Biochemist: The target is Immunity protein 8 from Eubacteriales: MEIKAINIKQKDYIDEEDFFLSCEVFIGPQKENYVYEVYDFNVISIKRLYEGFPDNGIMLNKGWMITKYYDESEMKQKINAIIKNCISDTDKNTYLNISSYFRMQES

The starting binder is an antibody Fv, numbered sequentially along its heavy (H:) and light (L:) chains: VH: QVQLKESGPGLVAPSQSLSITCTVSGFSLTSNNVHWVRQPPGKGLEWLGMMWSGGSTDYNSALKSRLSISKDNSKSQVFLKMNSLQTDDTAMYYCASSSVSYSSYMDYWGQGTSVTVSS VL: DIVMTQSPSSLAMSVGQKVTMNCKSSQSDSDEDWGNILVAWYQQKPGQSPKLLIYFVPKRYSGVPDRFIGSGSGTDFTLTISSVEAEDLADYFCQQNHEGIFTFGGGTKVEIK

Here is the predicted structure of the unmutated complex.
Amino acid sequence: MEIKAINIKQKDYIDEEDFFLSCEVFIGPQKENYVYEVYDFNVISIKRLYEGFPDNGIMLNKGWMITKYYDESEMKQKINAIIKNCISDTDKNTYLNISSYFRMQES
Amino acid sequence: QVQLKESGPGLVAPSQSLSITCTVSGFSLTSNNVHWVRQPPGKGLEWLGMMWSGGSTDYNSALKSRLSISKDNSKSQVFLKMNSLQTDDTAMYYCASSSVSYSSYMDYWGQGTSVTVSS
Amino acid sequence: DIVMTQSPSSLAMSVGQKVTMNCKSSQSDSDEDWGNILVAWYQQKPGQSPKLLIYFVPKRYSGVPDRFIGSGSGTDFTLTISSVEAEDLADYFCQQNHEGIFTFGGGTKVEIK
Repeated sequence: MEIKAINIKQKDYIDEEDFFLSCEVFIGPQKENYVYEVYDFNVISIKRLYEGFPDNGIMLNKGWMITKYYDESEMKQKINAIIKNCISDTDKNTYLNISSYFRMQES
Repeated sequence: QVQLKESGPGLVAPSQSLSITCTVSGFSLTSNNVHWVRQPPGKGLEWLGMMWSGGSTDYNSALKSRLSISKDNSKSQVFLKMNSLQTDDTAMYYCASSSVSYSSYMDYWGQGTSVTVSS
Repeated sequence: DIVMTQSPSSLAMSVGQKVTMNCKSSQSDSDEDWGNILVAWYQQKPGQSPKLLIYFVPKRYSGVPDRFIGSGSGTDFTLTISSVEAEDLADYFCQQNHEGIFTFGGGTKVEIK
């Protein structure tokens, strides 16, 4: 399993410490060009999260990566580590394991 | 129905600034991205930049120093400003949309507006 | 920014022939797992705005005939028209989205004999 692509769908970027991204990641088997599943995830800086935190004081979100700084290499490395830890006996089960971290899109 | 329409000056003198307005309908600028693309006569397409739904911008790196993209969500308008025009900036200028579901490509295009830079 | 190199610049074909055009990304091997399938193909008929044909290689946009086939991986991408028709007279452009920056190829002009 490997990353086929990461696409930024939405971007609200002030600087490296103050940003929000809505992204999708395409994940599928090595050497199979057109076989993949697509997952939604968000990336938010700690500063942006703190400033926009709801007055009610509790946030429950699936598929959020929280970081101090904007760093595309670190984001890719984290996603690769998640994929590696999600490897299972079948591709179907691997995709299901990944869906506990990111929101699987309907095909 | 999704529509985009460019409105620009037509003729601009060298060294002056270009301002083009893209008026959109059938979608919200708070949920969709808008791109600017130009095409010199008889030549290919050149991406200029984009307005993200969240208000951020990205630009073609070769043109970034001369470009500014802004929007007014309530008026459904996106604005392109380009400074220090030269004759090789003569082109058809397009705006195009990409929805959140189709964010990697431009599924709706305006008809374009012709801009000629001459003395 | 990446550069998309498109070839050939022009070609002329008879109705029913197979048309193949290519696009190559300057994206480095270290980046080949990021953005490699974020390639689109556009058709521009004379006097018209571009129209989307292929998105997220190899997917066809709604209403695009089955004769238009997108393929490729890594840095090499291909648009094939399996049996060209007279209405396919147009310029064709590839486009890559790499980390939110969009780049077009130089275009391929398809003429029908």

Structural biologist: Every structure and effect here is computed by modelling the interface, and none is measured.

Biochemist: What happens in the first step, H:V100M/L:L38E?

Structural biologist: H:V100 rests against the target's Q10, and L:L38 against its A5 and N7. The pair brings a large predicted loss, with no reliable binding mode. Burying a charge where leucine meets a target strand is plausibly costly, though methionine may contribute. The starting design remains the template.

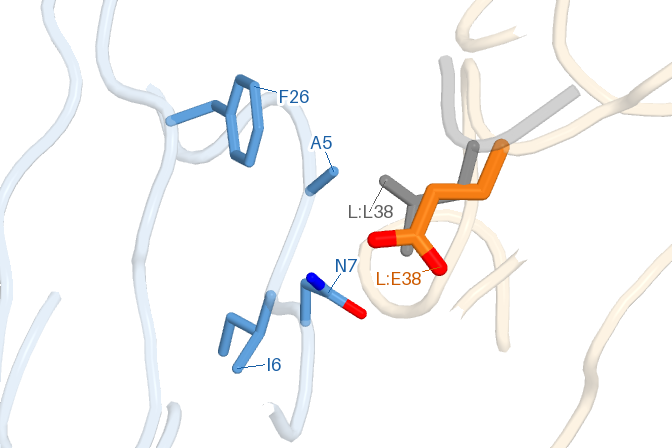
L:L38E near target A5, I6, N7 and F26, with the old side chain gray, the new one orange and target residues blue. In every panel, a dashed line is a polar contact in that particular model; the text follows the consensus of the predictions, so the two can differ.

Biochemist: And H:V100D/L:W34F?

Structural biologist: Besides the valine on Q10, this replaces a CDR-L1 tryptophan lying against target I6 and E72. Again the predicted loss is large, and the antibody cannot be placed with confidence. Aspartate may be hard to bury, or the smaller ring may fit poorly.

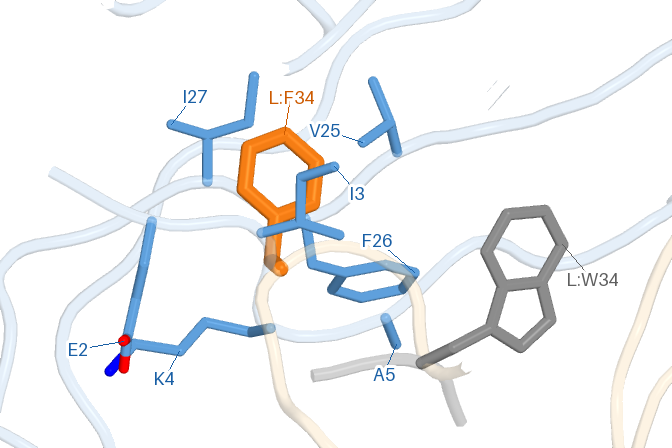
L:W34F laid onto the template's pose, with target E2 to A5 and V25 to I27.

Biochemist: What about H:D58S/L:L38N?

Structural biologist: H:D58 forms a salt bridge with target K11, and L:L38 covers A5 and N7. Predicted binding suffers a large loss. The pose is uncertain, but serine gives up the charge pairing and asparagine the nonpolar cover, so either could matter.

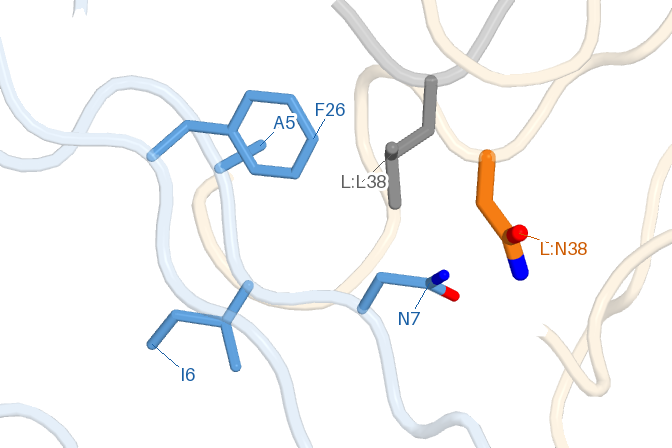
L:L38N beside target A5, I6, N7 and F26.

Biochemist: How does H:S56Y/L:P58K fare?

Structural biologist: The serine hydrogen-bonds to the target backbone at K11 and Y13, while the proline leans on target Y34. This is a predicted loss, again without a trustworthy pose. Tyrosine is probably too long to reproduce serine's close backbone bonds, and lysine lacks proline's compact ring.

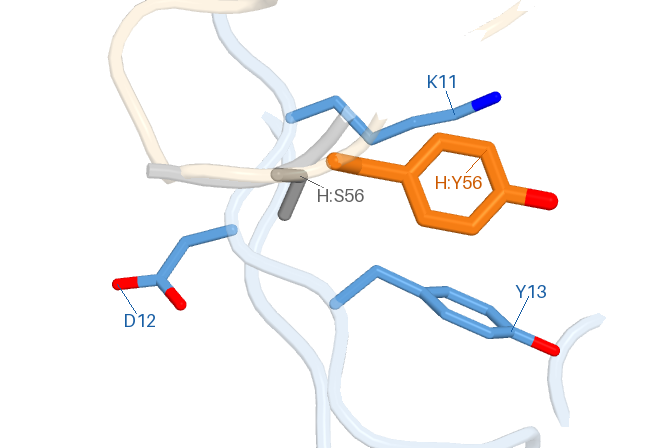
H:S56Y near target K11, D12 and Y13.

Biochemist: What do the neighbouring substitutions L:I37P/L:L38T do?

Structural biologist: L:I37 nestles among target K4, A5, F26 and Y36, next to the leucine on A5 and N7. A large loss is predicted, and no convincing complex emerges. Both replacements likely shrink a hydrophobic patch, and proline may also distort the loop.

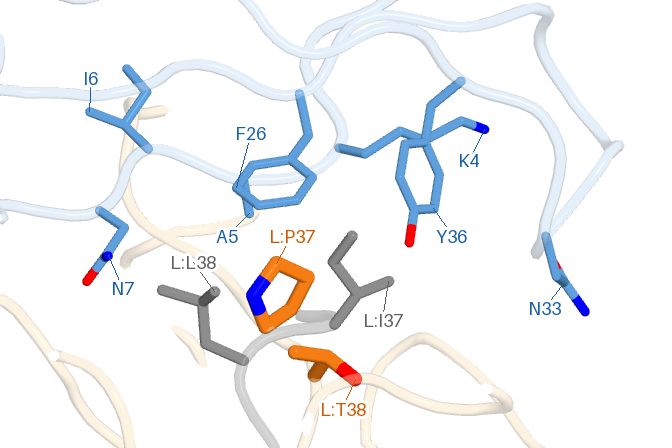
L:I37P/L:L38T laid onto the template's pose, with target K4 to N7, F26, N33 and Y36.

Biochemist: And H:S104H/L:L38Y?

Structural biologist: Both original residues meet target N7, the serine through a hydrogen bond. The result is a large predicted loss with no dependable pose, perhaps because the rings crowd the strand. Charged, small polar and aromatic replacements of L:L38 have all accompanied large losses, though always with a second substitution.

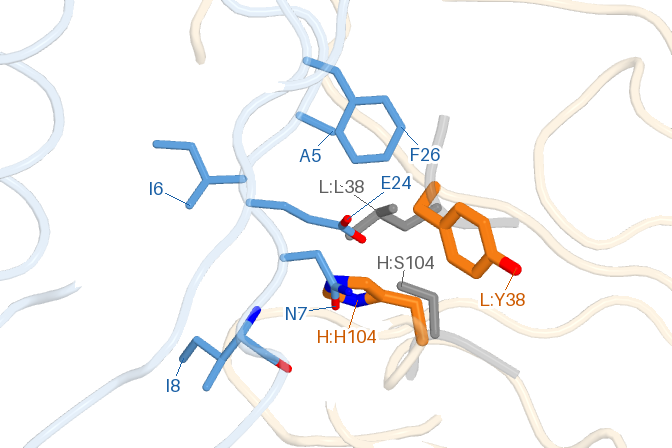
H:S104H/L:L38Y laid onto the template's pose, with target A5 to I8, E24 and F26.

Biochemist: What comes of L:W34N/L:G35L?

Structural biologist: The tryptophan sits on I6 and E72, and the glycine just grazes A5 and I6. Together they give a predicted gain and enter the template. Both new residues only brush target K4, and H:S56 loses its bond to the K11 backbone, so the contacts don't explain the gain. The loop may simply settle differently.

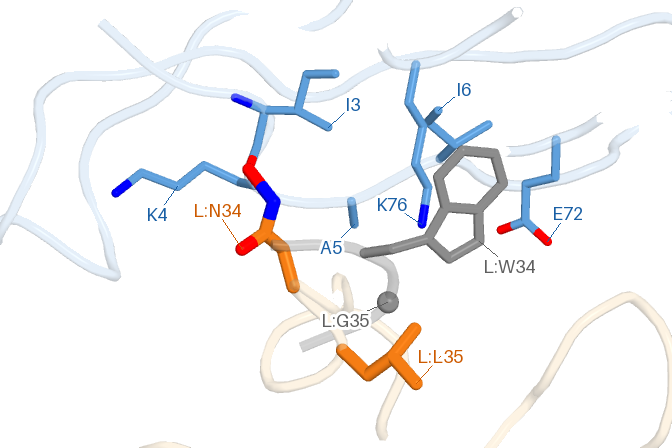
L:W34N/L:G35L with target I3 to I6, E72 and K76.

Biochemist: On that template, what about H:V100A/L:E99R?

Structural biologist: The valine now only skims K9 and Q10, and L:E99 lies near the like-charged target E72. The prediction is essentially unchanged, so the template stays. Alanine makes no lasting contact. Arginine forms a salt bridge with E72 but approaches positive K76 on the same helix, so attraction and repulsion may cancel.

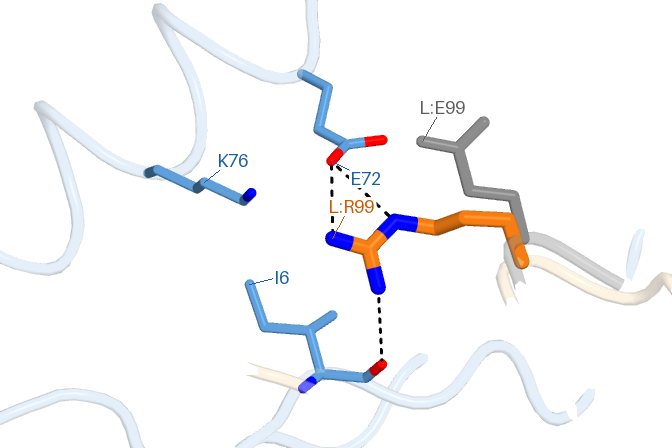
L:E99R near target I6, E72 and K76.

Biochemist: What happens with L:N34W/L:K59R?

Structural biologist: L:N34 scarcely reaches K4, and L:K59 lies against target Y36. The pair produces a predicted loss. The restored tryptophan meets I6, and arginine keeps the Y36 contact while adding a hydrogen bond. Those contacts look favorable and leave the loss unexplained.

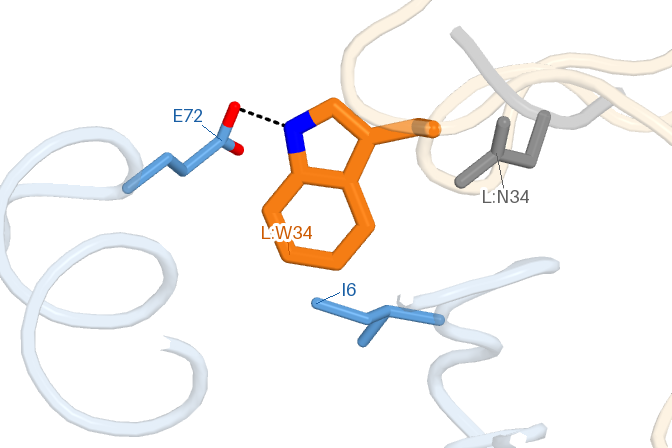
L:N34W near target I6 and E72, with the template laid onto the new pose.

Biochemist: And H:G54L/L:S30G?

Structural biologist: H:G54, in CDR-H2, only brushes K11 and D12, and L:S30 has no persistent target contact. A gain is predicted, and both substitutions carry forward. Leucine packs against target Q10, K11, D12 and F20, while the new glycine still makes no steady contact. Filling space beside an aromatic ring and the nonpolar stems of polar side chains is the likelier cause, although the leucine isn't isolated.

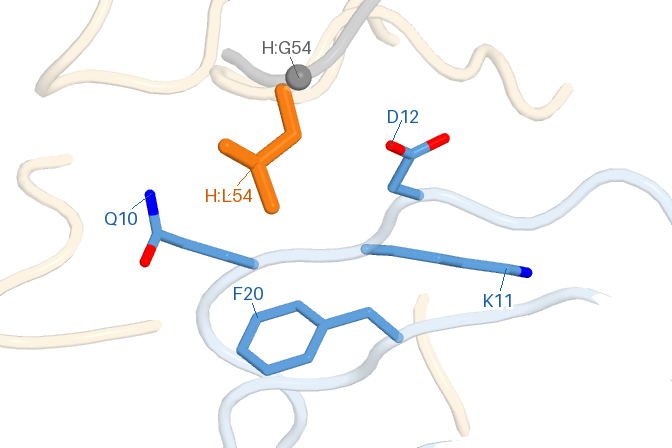
H:G54L among target Q10, K11, D12 and F20.

Biochemist: How about H:S104D/L:I37K?

Structural biologist: The serine bonds to N7, and the isoleucine touches K4, A5, F26 and Y36. Here the model predicts a loss. Aspartate keeps the N7 bond and packs there too, but lysine finds no stable contact, and H:V100 leaves Q10. The vacated hydrophobic site seems the main cost.

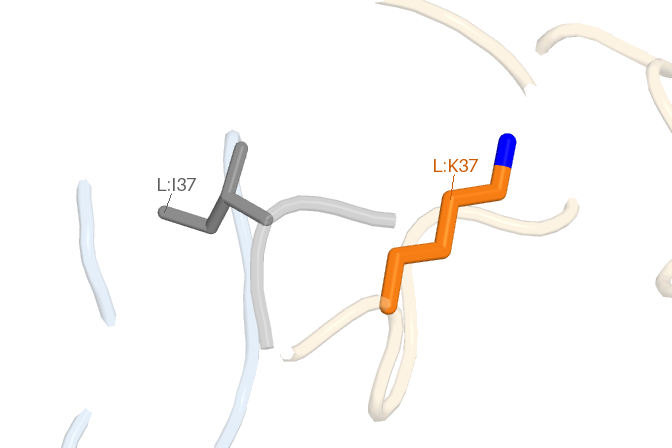
L:I37K, with the template laid onto the new pose and no target residue close enough to draw.

Biochemist: What does L:L35H/L:V57I change?

Structural biologist: L:L35 is at the fringe of K4, and L:V57 rests on target Y34. Predicted binding holds level, and the template is retained. Histidine is just as peripheral and isoleucine still meets Y34, suggesting some tolerance at both positions.

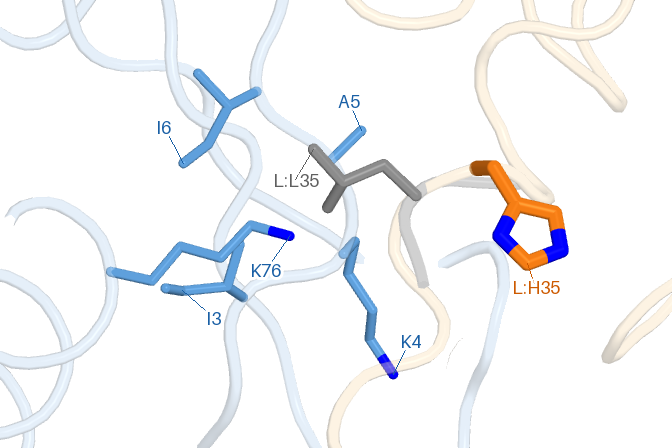
L:L35H near target I3 to I6 and K76.

Biochemist: And H:S56I/H:D58W?

Structural biologist: These replace the hydrogen bond to the Y13 backbone and the salt bridge to K11. The outcome is a predicted loss. The pose shifts, putting isoleucine on D12 and tryptophan on Q10. H:M50 reaches Q10, H:W52 reaches F20, and L:E32 pairs with K76. However, H:N33 loses its bond to the K9 backbone, and H:W52 leaves I8 and K9. The new contacts apparently cannot replace that hold on the strand.

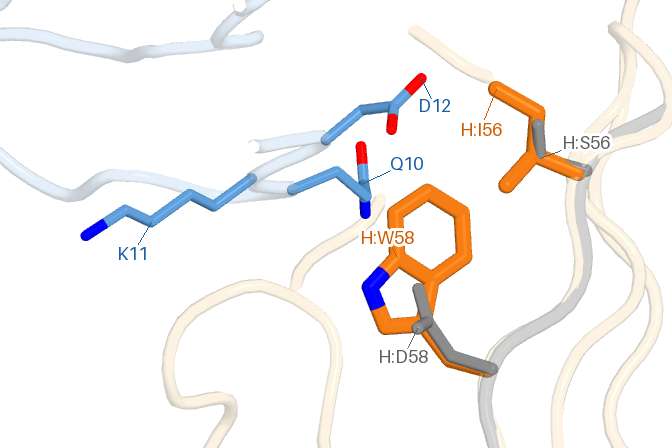
H:S56I/H:D58W near target Q10, K11 and D12, with the template laid onto the new pose.

Biochemist: What about L:N34W/L:F56Y?

Structural biologist: The asparagine grazes K4, and L:F56 lies against target F26. Neither gain nor loss is predicted, so neither substitution is kept. Tryptophan meets I6 and K76, and tyrosine preserves the F26 contact. Elsewhere, L:E99 gains a bond to target Y70 while H:S104 loses its bond to N7. Tryptophan here seems to offer no dependable advantage.

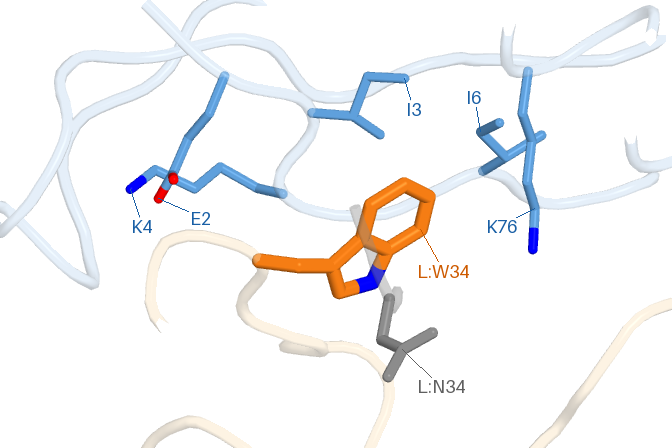
L:N34W near target E2 to K4, I6 and K76, with the template laid onto the new pose.

Biochemist: How does H:Y105E/L:E99S turn out?

Structural biologist: H:Y105 has no steady contact with the target, while L:E99 presses against E72, acid beside acid. This step yields a predicted gain and becomes the template. Serine hydrogen-bonds to E72, and H:E105 makes no lasting contact either. A neutral donor probably relieves the repulsion without bringing a positive charge near K76, as arginine did. An indirect effect of H:Y105E remains possible.

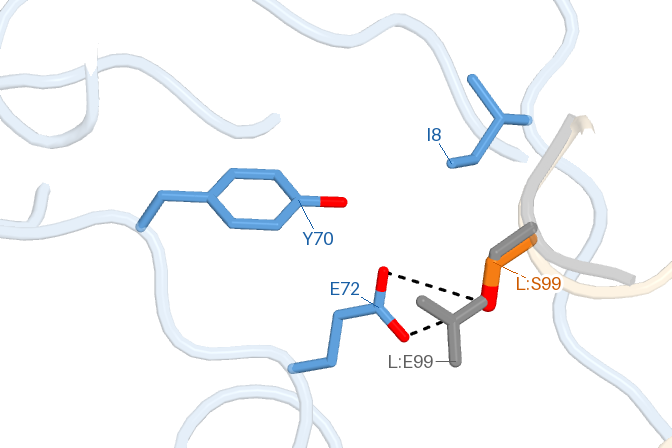
L:E99S near target I8, Y70 and E72.

Biochemist: And H:S53H/L:N97Q?

Structural biologist: H:S53 hydrogen-bonds to Q10, and L:N97 to N7. The predicted loss is large. Both bonds survive, with histidine also packing on Q10, and H:S56 gains a bond to D12 while L:F56 reaches N7. But H:L54 comes away from Q10 and K11, and L:L38 from its contact with F26. The longer side chains may keep their bonds at the expense of neighbouring packing.

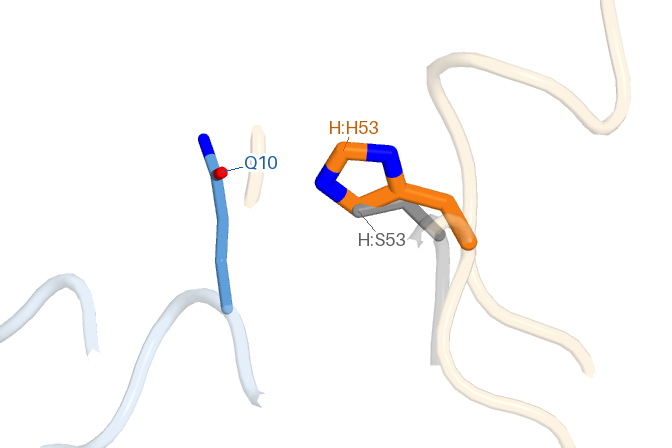
H:S53H beside target Q10.

Biochemist: What follows from H:S104I/L:D33Y?

Structural biologist: In this template H:S104 has no stable contact, and L:D33 lightly touches target I3 and K76. The prediction hardly moves, and the template stands. Isoleucine makes no steady contact, tyrosine only skims I3, K4 and K76, and L:L38 slips off F26. Extra bulk at these margins seems to add little.

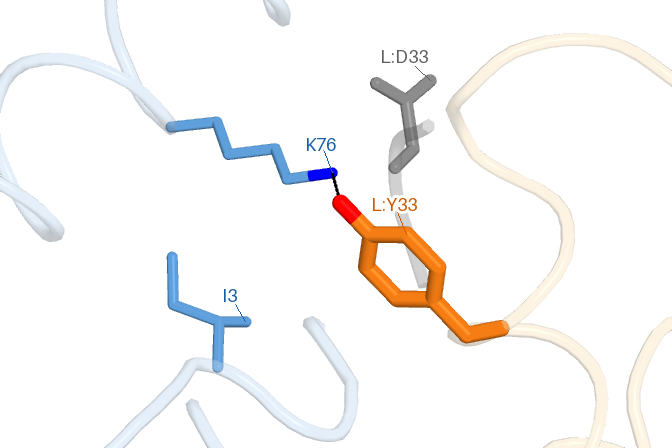
L:D33Y near target I3 and K76, with the template laid onto the new pose.

Biochemist: And H:S56G/L:N34F?

Structural biologist: The serine bonds to the Y13 backbone, and the asparagine just reaches K76. They give a predicted loss. Glycine merely grazes K11, and phenylalanine I6. Losing the hydroxyl is a plausible cause, consistent with the tyrosine and isoleucine variants at H:S56, although each had a partner substitution.

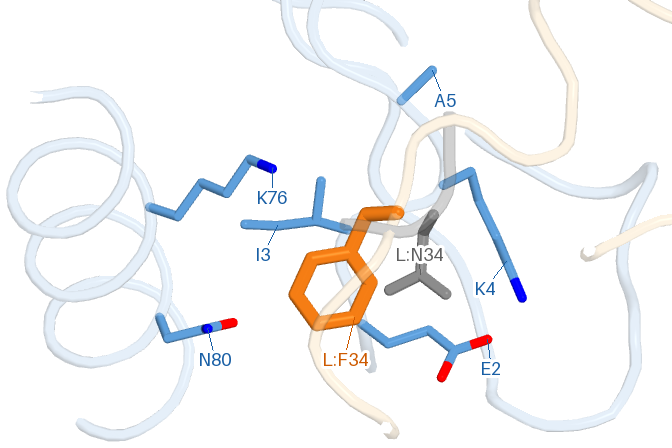
L:N34F near target E2 to A5, K76 and N80.

Biochemist: Which design comes out best overall?

Structural biologist: The one carrying H:G54L/H:Y105E/L:S30G/L:W34N/L:G35L/L:E99S, which shows a large predicted gain over the start and a confidently modelled interface: VH: QVQLKESGPGLVAPSQSLSITCTVSGFSLTSNNVHWVRQPPGKGLEWLGMMWSLGSTDYNSALKSRLSISKDNSKSQVFLKMNSLQTDDTAMYYCASSSVSYSSEMDYWGQGTSVTVSS VL: DIVMTQSPSSLAMSVGQKVTMNCKSSQSDGDEDNLNILVAWYQQKPGQSPKLLIYFVPKRYSGVPDRFIGSGSGTDFTLTISSVEAEDLADYFCQQNHSGIFTFGGGTKVEIK

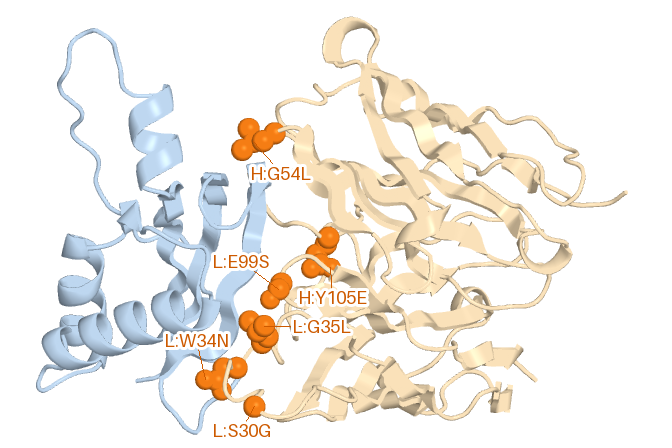
The final complex, with the target pale blue, the binder pale orange and side chains that differ from the start as orange spheres.

Biochemist: So what does this target want from a binder?

Structural biologist: Along the target's I8 to Y13, the predictions favor close polar contacts supported by packing. H:N33 and H:S56 bond to the backbone, small H:S53 bonds to Q10, and acidic H:D58 pairs with K11. H:W52 and H:V100 lie against this stretch, and a hydrophobic H:L54 extends the contact to F20.

On the light chain, they favor aliphatic L:I37 and L:L38 over the surface around K4, A5 and F26, with an aromatic ring at L:F56. L:V57 and L:P58 pack against target Y34, which also bonds to the backbone of L:G72. Short, neutral polar residues suit the remaining sites, L:N97 at N7 and L:S99 at E72.

Because substitutions came in pairs, single-position preferences are inferences. Still, the predictions argue against charged or polar replacements in the hydrophobic CDR-L1 patch, an acid facing E72, removing the H:S56 hydroxyl, and lengthening side chains that already make close hydrogen bonds.